# Variants of a minibinder against UPF0250 protein CL693_17275

The target was UPF0250 protein CL693_17275, from Pseudomonadota.

Target sequence: MSDLINGSGQKVVGSSEQEPPKIEFPCKDYPVKVMGDSGNDFHAFALEVMERHAPGLDQARITVKGSRNGRFQSITFLITATGPEQLQALHQELSASPMTKMVL

Starting binder sequence: SAKDEDYMFFALFINDFLSNPGAVNSLLKTFKDAGLVDEYKQAMKLVADLREIRRKVMKGGDLSGFAKALKERPDLVDLFMDLIDIAQANQ

In silico complex, binder last:
Amino acid sequence: MSDLINGSGQKVVGSSEQEPPKIEFPCKDYPVKVMGDSGNDFHAFALEVMERHAPGLDQARITVKGSRNGRFQSITFLITATGPEQLQALHQELSASPMTKMVL
Amino acid sequence: SAKDEDYMFFALFINDFLSNPGAVNSLLKTFKDAGLVDEYKQAMKLVADLREIRRKVMKGGDLSGFAKALKERPDLVDLFMDLIDIAQANQ
């Protein structure tokens, strides 16, 4: 039994009556985490993109962590996610910048 | 040392990455779709190695053990960042 759990460490076996968890939209306090270049240019870029796709996000709840003597930063936004199309669009736009390393 | 806080940052970020099946799958698919066979294989092995290290050293959600393990394996952190850079260039 335990030998069937590989990769992510999760066993995925569904019965016909069991549904996987689903995100219902709108989803308040949805975290979007963006890693990229340290400094104001990346932070301002990420904020501008996030405000366009999630108007009214609470800027007081944005958190920032730095890395490698300040070479990278990770910015976490809390948004109201309105649908998978919104999330796909903001991920694509954030990722298009050479300043962005990864969007989670 | 001066780098200890960096490895806590990487432990936090890599743990979130490994815990997001969509992010893992997206990284792998980028290499596969771009025909970057060597990078795809490196990413698959790296994800497996990082998951194994995390499984061995994280207890009760405590990231300090994972940060310590990553500090002892800077080659894995460097490879992770290199693969992210390559994937970003091929988006």

All structures and outcomes described here were predicted by computation, and none was measured in an experiment.

## 1. D16R

Carrying D16R, the complex was predicted to be far less stable than with the starting sequence. Asp16, on helix 1 of the binder, had formed a salt bridge with target Lys33. Arginine reversed that charge, and the variant could not be placed on the target with confidence. Losing the attraction and setting a positive group beside the lysine probably both contributed.

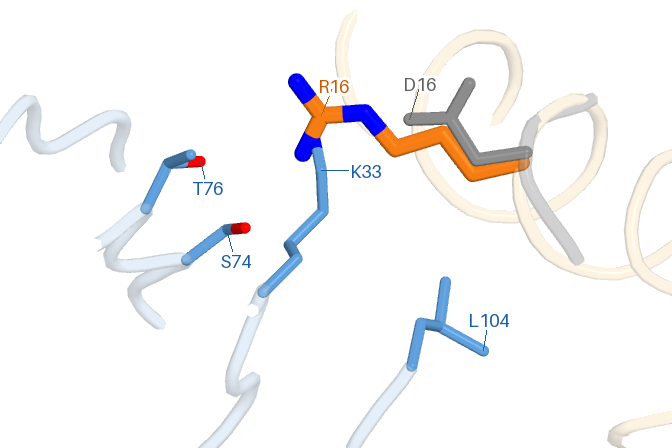
D16R laid onto the parent's pose, with the old side chain in gray, the new one in orange, and target Lys33, Ser74, Thr76 and Leu104 in blue. Only one of the repeated predictions is pictured each time, with dashes for its possible hydrogen bonds; only those that persist from model to model count as bonds in the text.

## 2. F13Y

The sequence containing F13Y was predicted to bind the target much more loosely. Binder Phe13, also on helix 1, had rested against target Met35, Met102 and Leu104, a hydrophobic patch on the strands. With tyrosine, no reliable pose emerged. The only addition was a hydroxyl, which suggested that the patch had little tolerance for extra length or a buried polar group.

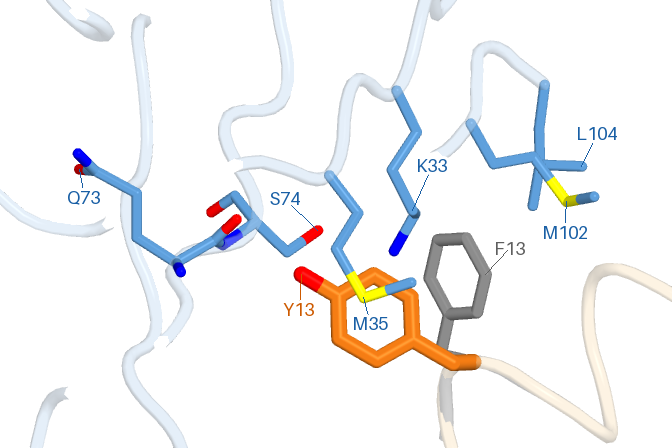
F13Y superimposed on the parent's pose, near target Lys33, Met35, Met102 and Leu104.

## 3. F13I

With F13I, the modelled binder appeared to bind less tightly, though the loss was smaller than with tyrosine. Its position on the target was again uncertain. Isoleucine kept the site hydrophobic, but its shorter, branched side chain presumably could not cover target Met35, Met102 and Leu104 as the flat ring had.

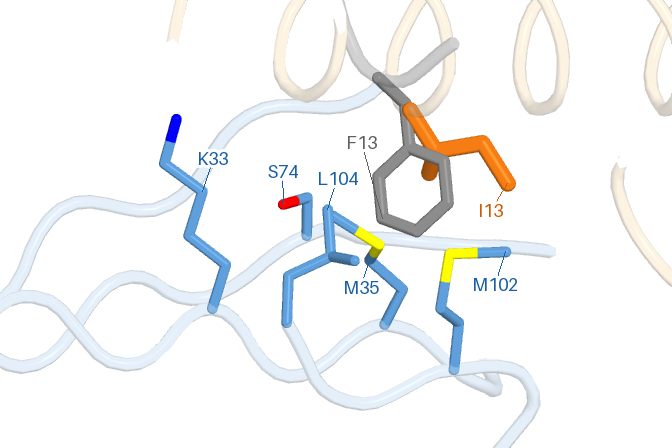
F13I, shown with target Lys33, Met35, Ser74, Met102 and Leu104.

## 4. R51K

In the calculations, R51K appeared to be neutral. Neither arginine nor lysine at this position on binder helix 3 made a lasting contact with the target, and the charge was conserved. The pose shifted without evident benefit, and the starting design remained the parent sequence.

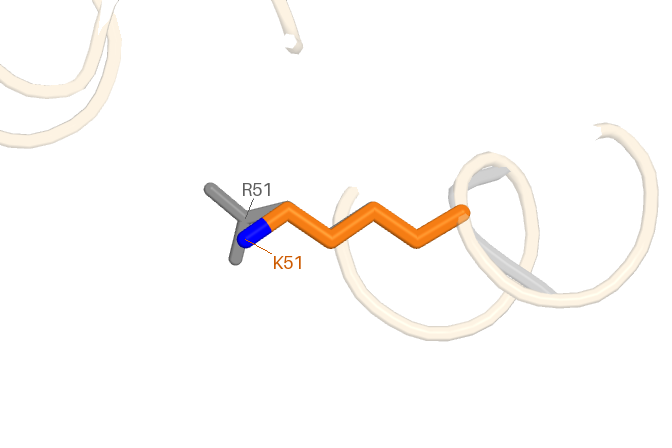
R51K with the parent laid onto the new pose and no target residue near enough to draw.

## 5. N20Q

With N20Q in place, the binder was expected to bind about as well as before. Asn20, in a binder loop, had only grazed target Leu104. The longer glutamine lay against both Leu104 and Ile5 of the target in an altered pose. This extra contact brought no clear gain, and the mutation was not kept.

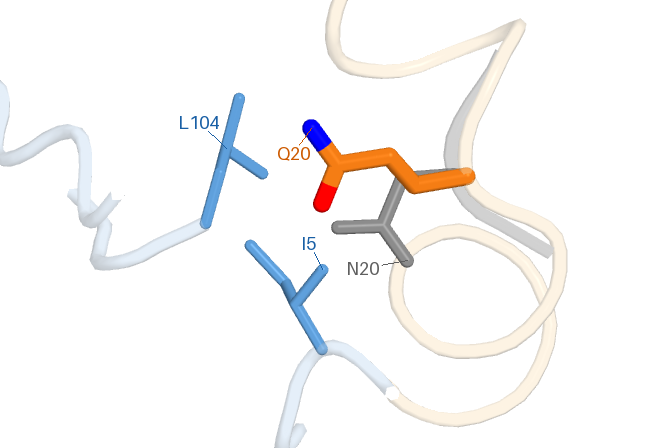
N20Q beside target Ile5 and Leu104, with the parent laid onto the new pose.

## 6. D6E

Carrying D6E, the computed complex appeared more stable than that of the parent sequence. Asp6, early in binder helix 1, had leaned on Ser67 in a target loop, and glutamate formed a hydrogen bond to that serine. The extra methylene may have given the carboxylate a more comfortable reach, although the pose also moved, so the gain could not be assigned to that bond alone. D6E was carried forward.

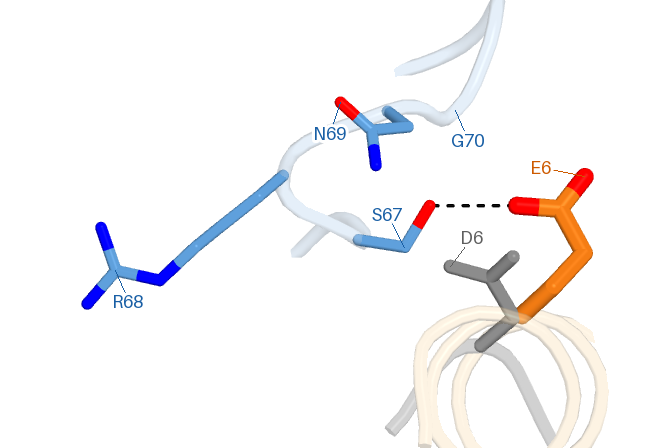
D6E alongside target Ser67, Arg68, Asn69 and Gly70.

## 7. F17Q

The sequence containing F17Q was predicted to bind far more loosely than the new parent sequence. Binder Phe17, a helical turn beyond Phe13, had covered target Met102 and Leu104. The glutamine variant gave no trustworthy pose. A flexible polar amide was probably a poor substitute for an aromatic ring against these nonpolar side chains.

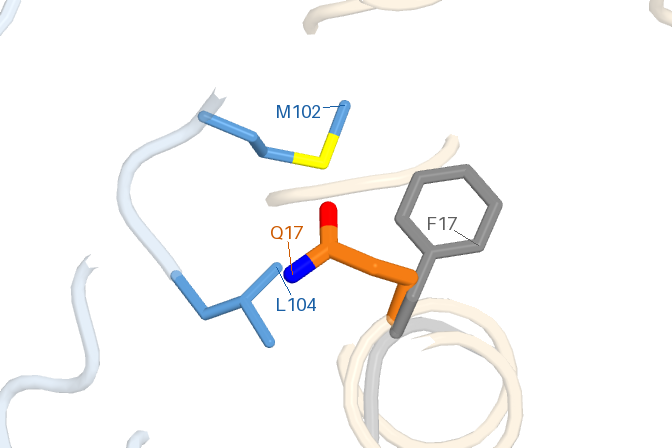
F17Q overlaid on the parent's pose, with target Met102 and Leu104.

## 8. F13S

With F13S, the binder appeared to bind much less tightly in the prediction. In the parent sequence, Phe13 now touched target Lys33 as well as Met35, Met102 and Leu104. The serine variant could not be positioned reliably, and so small and polar a residue would likely have left the patch uncovered. Taken with tyrosine and isoleucine, it pointed to a need for both the shape and the nonpolar character of phenylalanine.

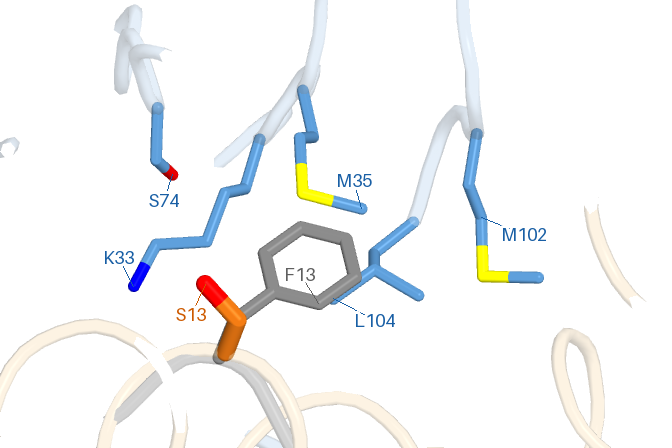
F13S laid onto the parent's pose, near target Lys33, Met35, Met102 and Leu104.

## 9. Q88K

Q88K appeared to boost predicted binding greatly. Gln88, on binder helix 5, had hydrogen-bonded to the backbone of target Ser95, Ser97 and Thr100, where a helix gave way to a loop. Lysine kept those bonds and also nestled against target Pro98 and Thr100. Backbone carbonyls at the end of a helix are good partners for a positive charge, so the ammonium group probably suited this site better than the neutral amide. Q88K joined D6E in the parent sequence.

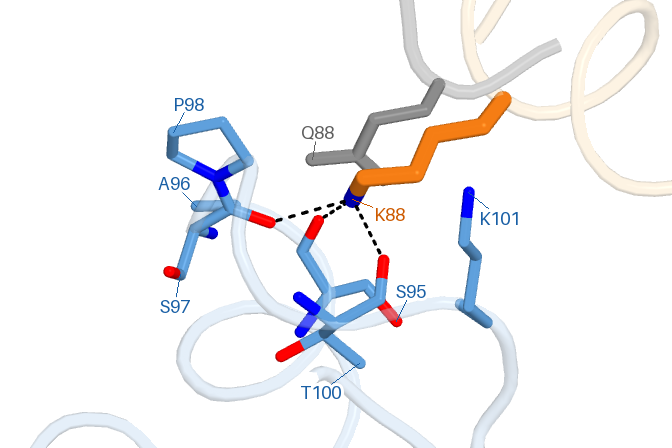
Q88K, shown with target Ser95, Ser97, Pro98 and Thr100.

## 10. L12D

With L12D in place, the binder was expected to bind the target better. Leu12, on binder helix 1, had touched target Lys65 in the starting design but had no persistent contact in the current parent sequence. Aspartate formed salt bridges with target Lys33 and Lys65 and also lay against the latter. The gain most likely came from replacing an underused hydrophobic side chain with a charge complementary to these lysines. L12D was retained as well.

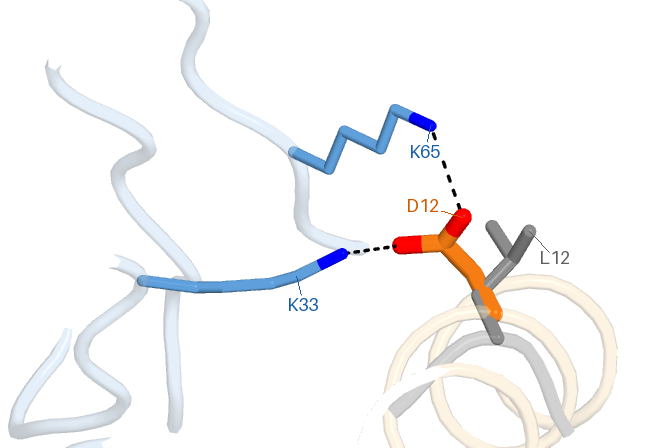
L12D with target Lys33 and Lys65.

## 11. E6V

Carrying E6V, the modelled complex appeared about as stable as that of the parent sequence. By this stage binder Glu6 only brushed target Ser67, and valine settled against the same residue. Elsewhere, binder Met81 gained contact with target Lys101, and binder Lys88 recovered packing against target Thr100 that had lapsed in the parent. A negative charge at position 6 thus seemed dispensable in this background, but valine offered no advantage and Glu6 stayed.

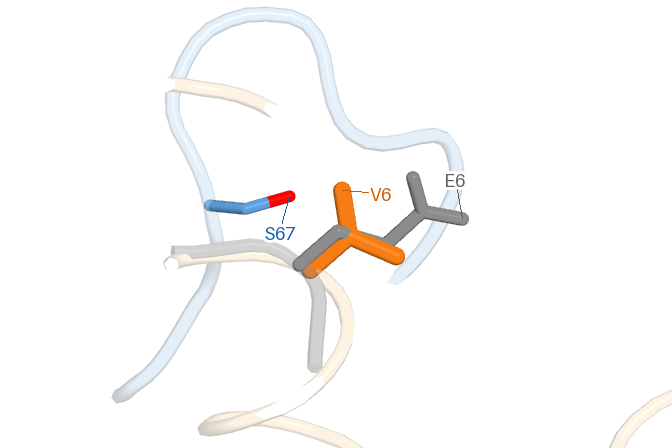
E6V next to target Ser67.

## 12. K88S

The sequence containing K88S was computed to bind far more loosely. Binder Lys88 had hydrogen-bonded to the backbone of target Ser95, Ser97 and Thr100, whereas serine scarcely reached Thr100, and the pose changed. Serine was apparently too short to span a gap that both glutamine and lysine had bridged, and it also lacked the positive charge.

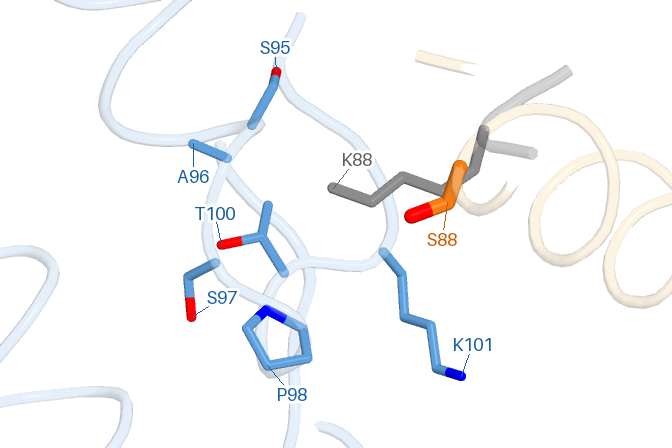
K88S, shown with target Ser95, Ser97, Pro98 and Thr100.

## 13. N25H

With N25H, the binder was predicted to bind about as tightly as before. Position 25, on binder helix 2, held no consistent contact with the target as either asparagine or histidine. The result fitted a position with little part in the interface, and the parent sequence was unchanged.

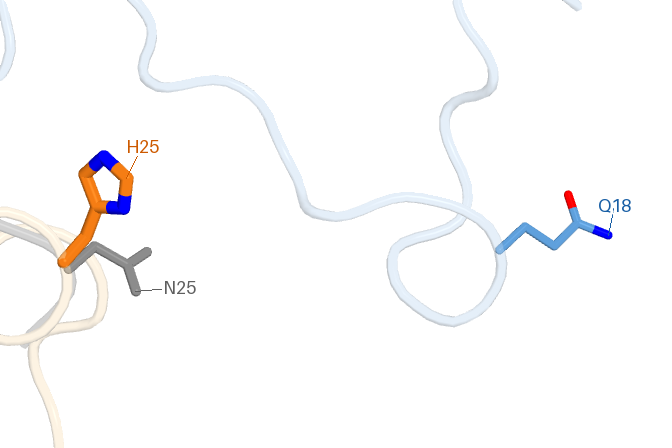
N25H with target Gln18.

## 14. E6T

E6T appeared to be neutral for computed binding. Threonine hydrogen-bonded to target Ser67 in a shifted pose, where binder Glu6 had made only glancing contact. Restoring a bond to this serine was therefore not enough to improve the design, another reason for caution in explaining the earlier gain from D6E. Glutamate, valine and threonine fared alike, and Glu6 was kept.

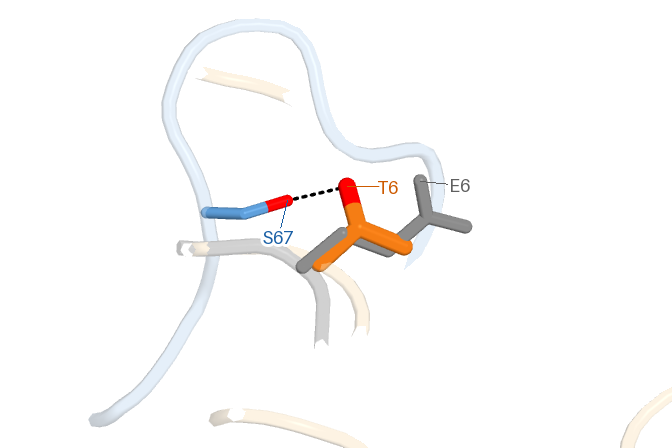
E6T beside target Ser67.

## 15. I84D

With I84D in place, the binder was expected to bind much worse. Ile84, on binder helix 5, had sat against target Lys101 and Met102. Aspartate kept both contacts and added a salt bridge to Lys101. Binder Phe80 also gained contact with target Met102, while binder Met81 gained packing and a backbone hydrogen bond with target Lys101.

These contacts did not explain the loss. One possibility was that stripping water from a carboxylate beside the methionine cost more than the salt bridge returned.

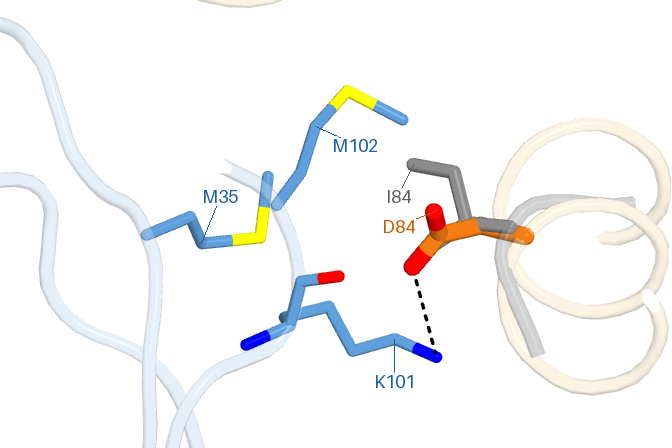
I84D with target Met35, Lys101 and Met102.

## 16. D16T

Carrying D16T, the complex was predicted to be far less stable than with the parent sequence. Threonine still touched target Lys33 and additionally reached target Leu104, but the salt bridge from binder Asp16 to Lys33 was gone. Since both a neutral and a positive replacement fared badly, the negative charge itself seemed important here, even with Asp12 nearby on the binder.

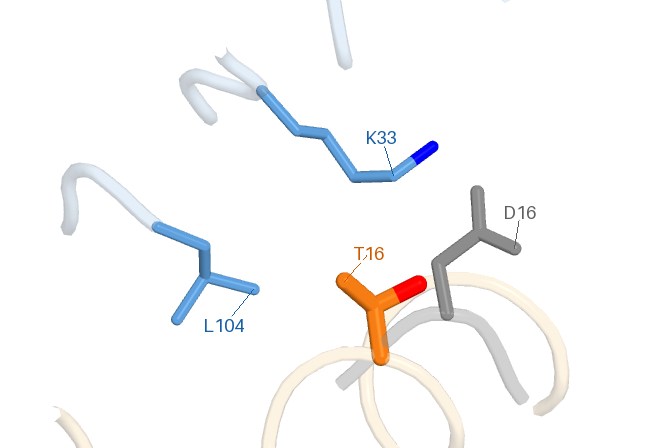
D16T with target Lys33 and Leu104.

## The final design and what the predictions favored

The best design carried D6E, L12D and Q88K. It had a confidently modelled interface and was predicted to bind far better than the starting sequence.

Final binder sequence: SAKDEEYMFFADFINDFLSNPGAVNSLLKTFKDAGLVDEYKQAMKLVADLREIRRKVMKGGDLSGFAKALKERPDLVDLFMDLIDIAKANQ

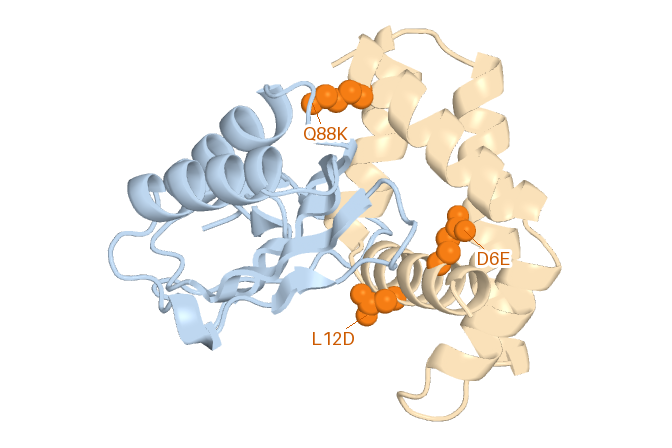
The whole final complex, with the target in pale blue, the binder in pale orange and the side chains changed by D6E, L12D and Q88K as orange spheres.

The predictions favored a nonpolar center over target Met35, Met102 and Leu104, supplied by binder Phe13, Phe17 and Ile84. Phenylalanine outperformed every alternative tried at position 13, and polar or charged replacements at any of these positions were very costly, even when they added contacts. Binder Phe9 and Met81 extended the packing over target Met35 and Phe72, though neither was varied.

Beside that center, the predictions favored acidic side chains facing the target's lysines: binder Asp16 for target Lys33, and binder Asp12 for target Lys33 and Lys65. Binder Asp85 and Glu5 made similar, untested pairings with target Lys101 and Arg68, respectively. At binder position 88, the preference was for a long hydrogen-bond donor able to reach the backbone of target Ser95, Ser97 and Thr100, with positively charged lysine the best of those tried.

Binder position 6 was more permissive, with glutamate preferred to aspartate and later matched by valine and threonine, while the single mutations at positions 20, 25 and 51 made little difference. On these predictions, the changes to avoid were adding polarity to the hydrophobic center, reshaping Phe13, removing or reversing the charge of Asp16, and shortening Lys88.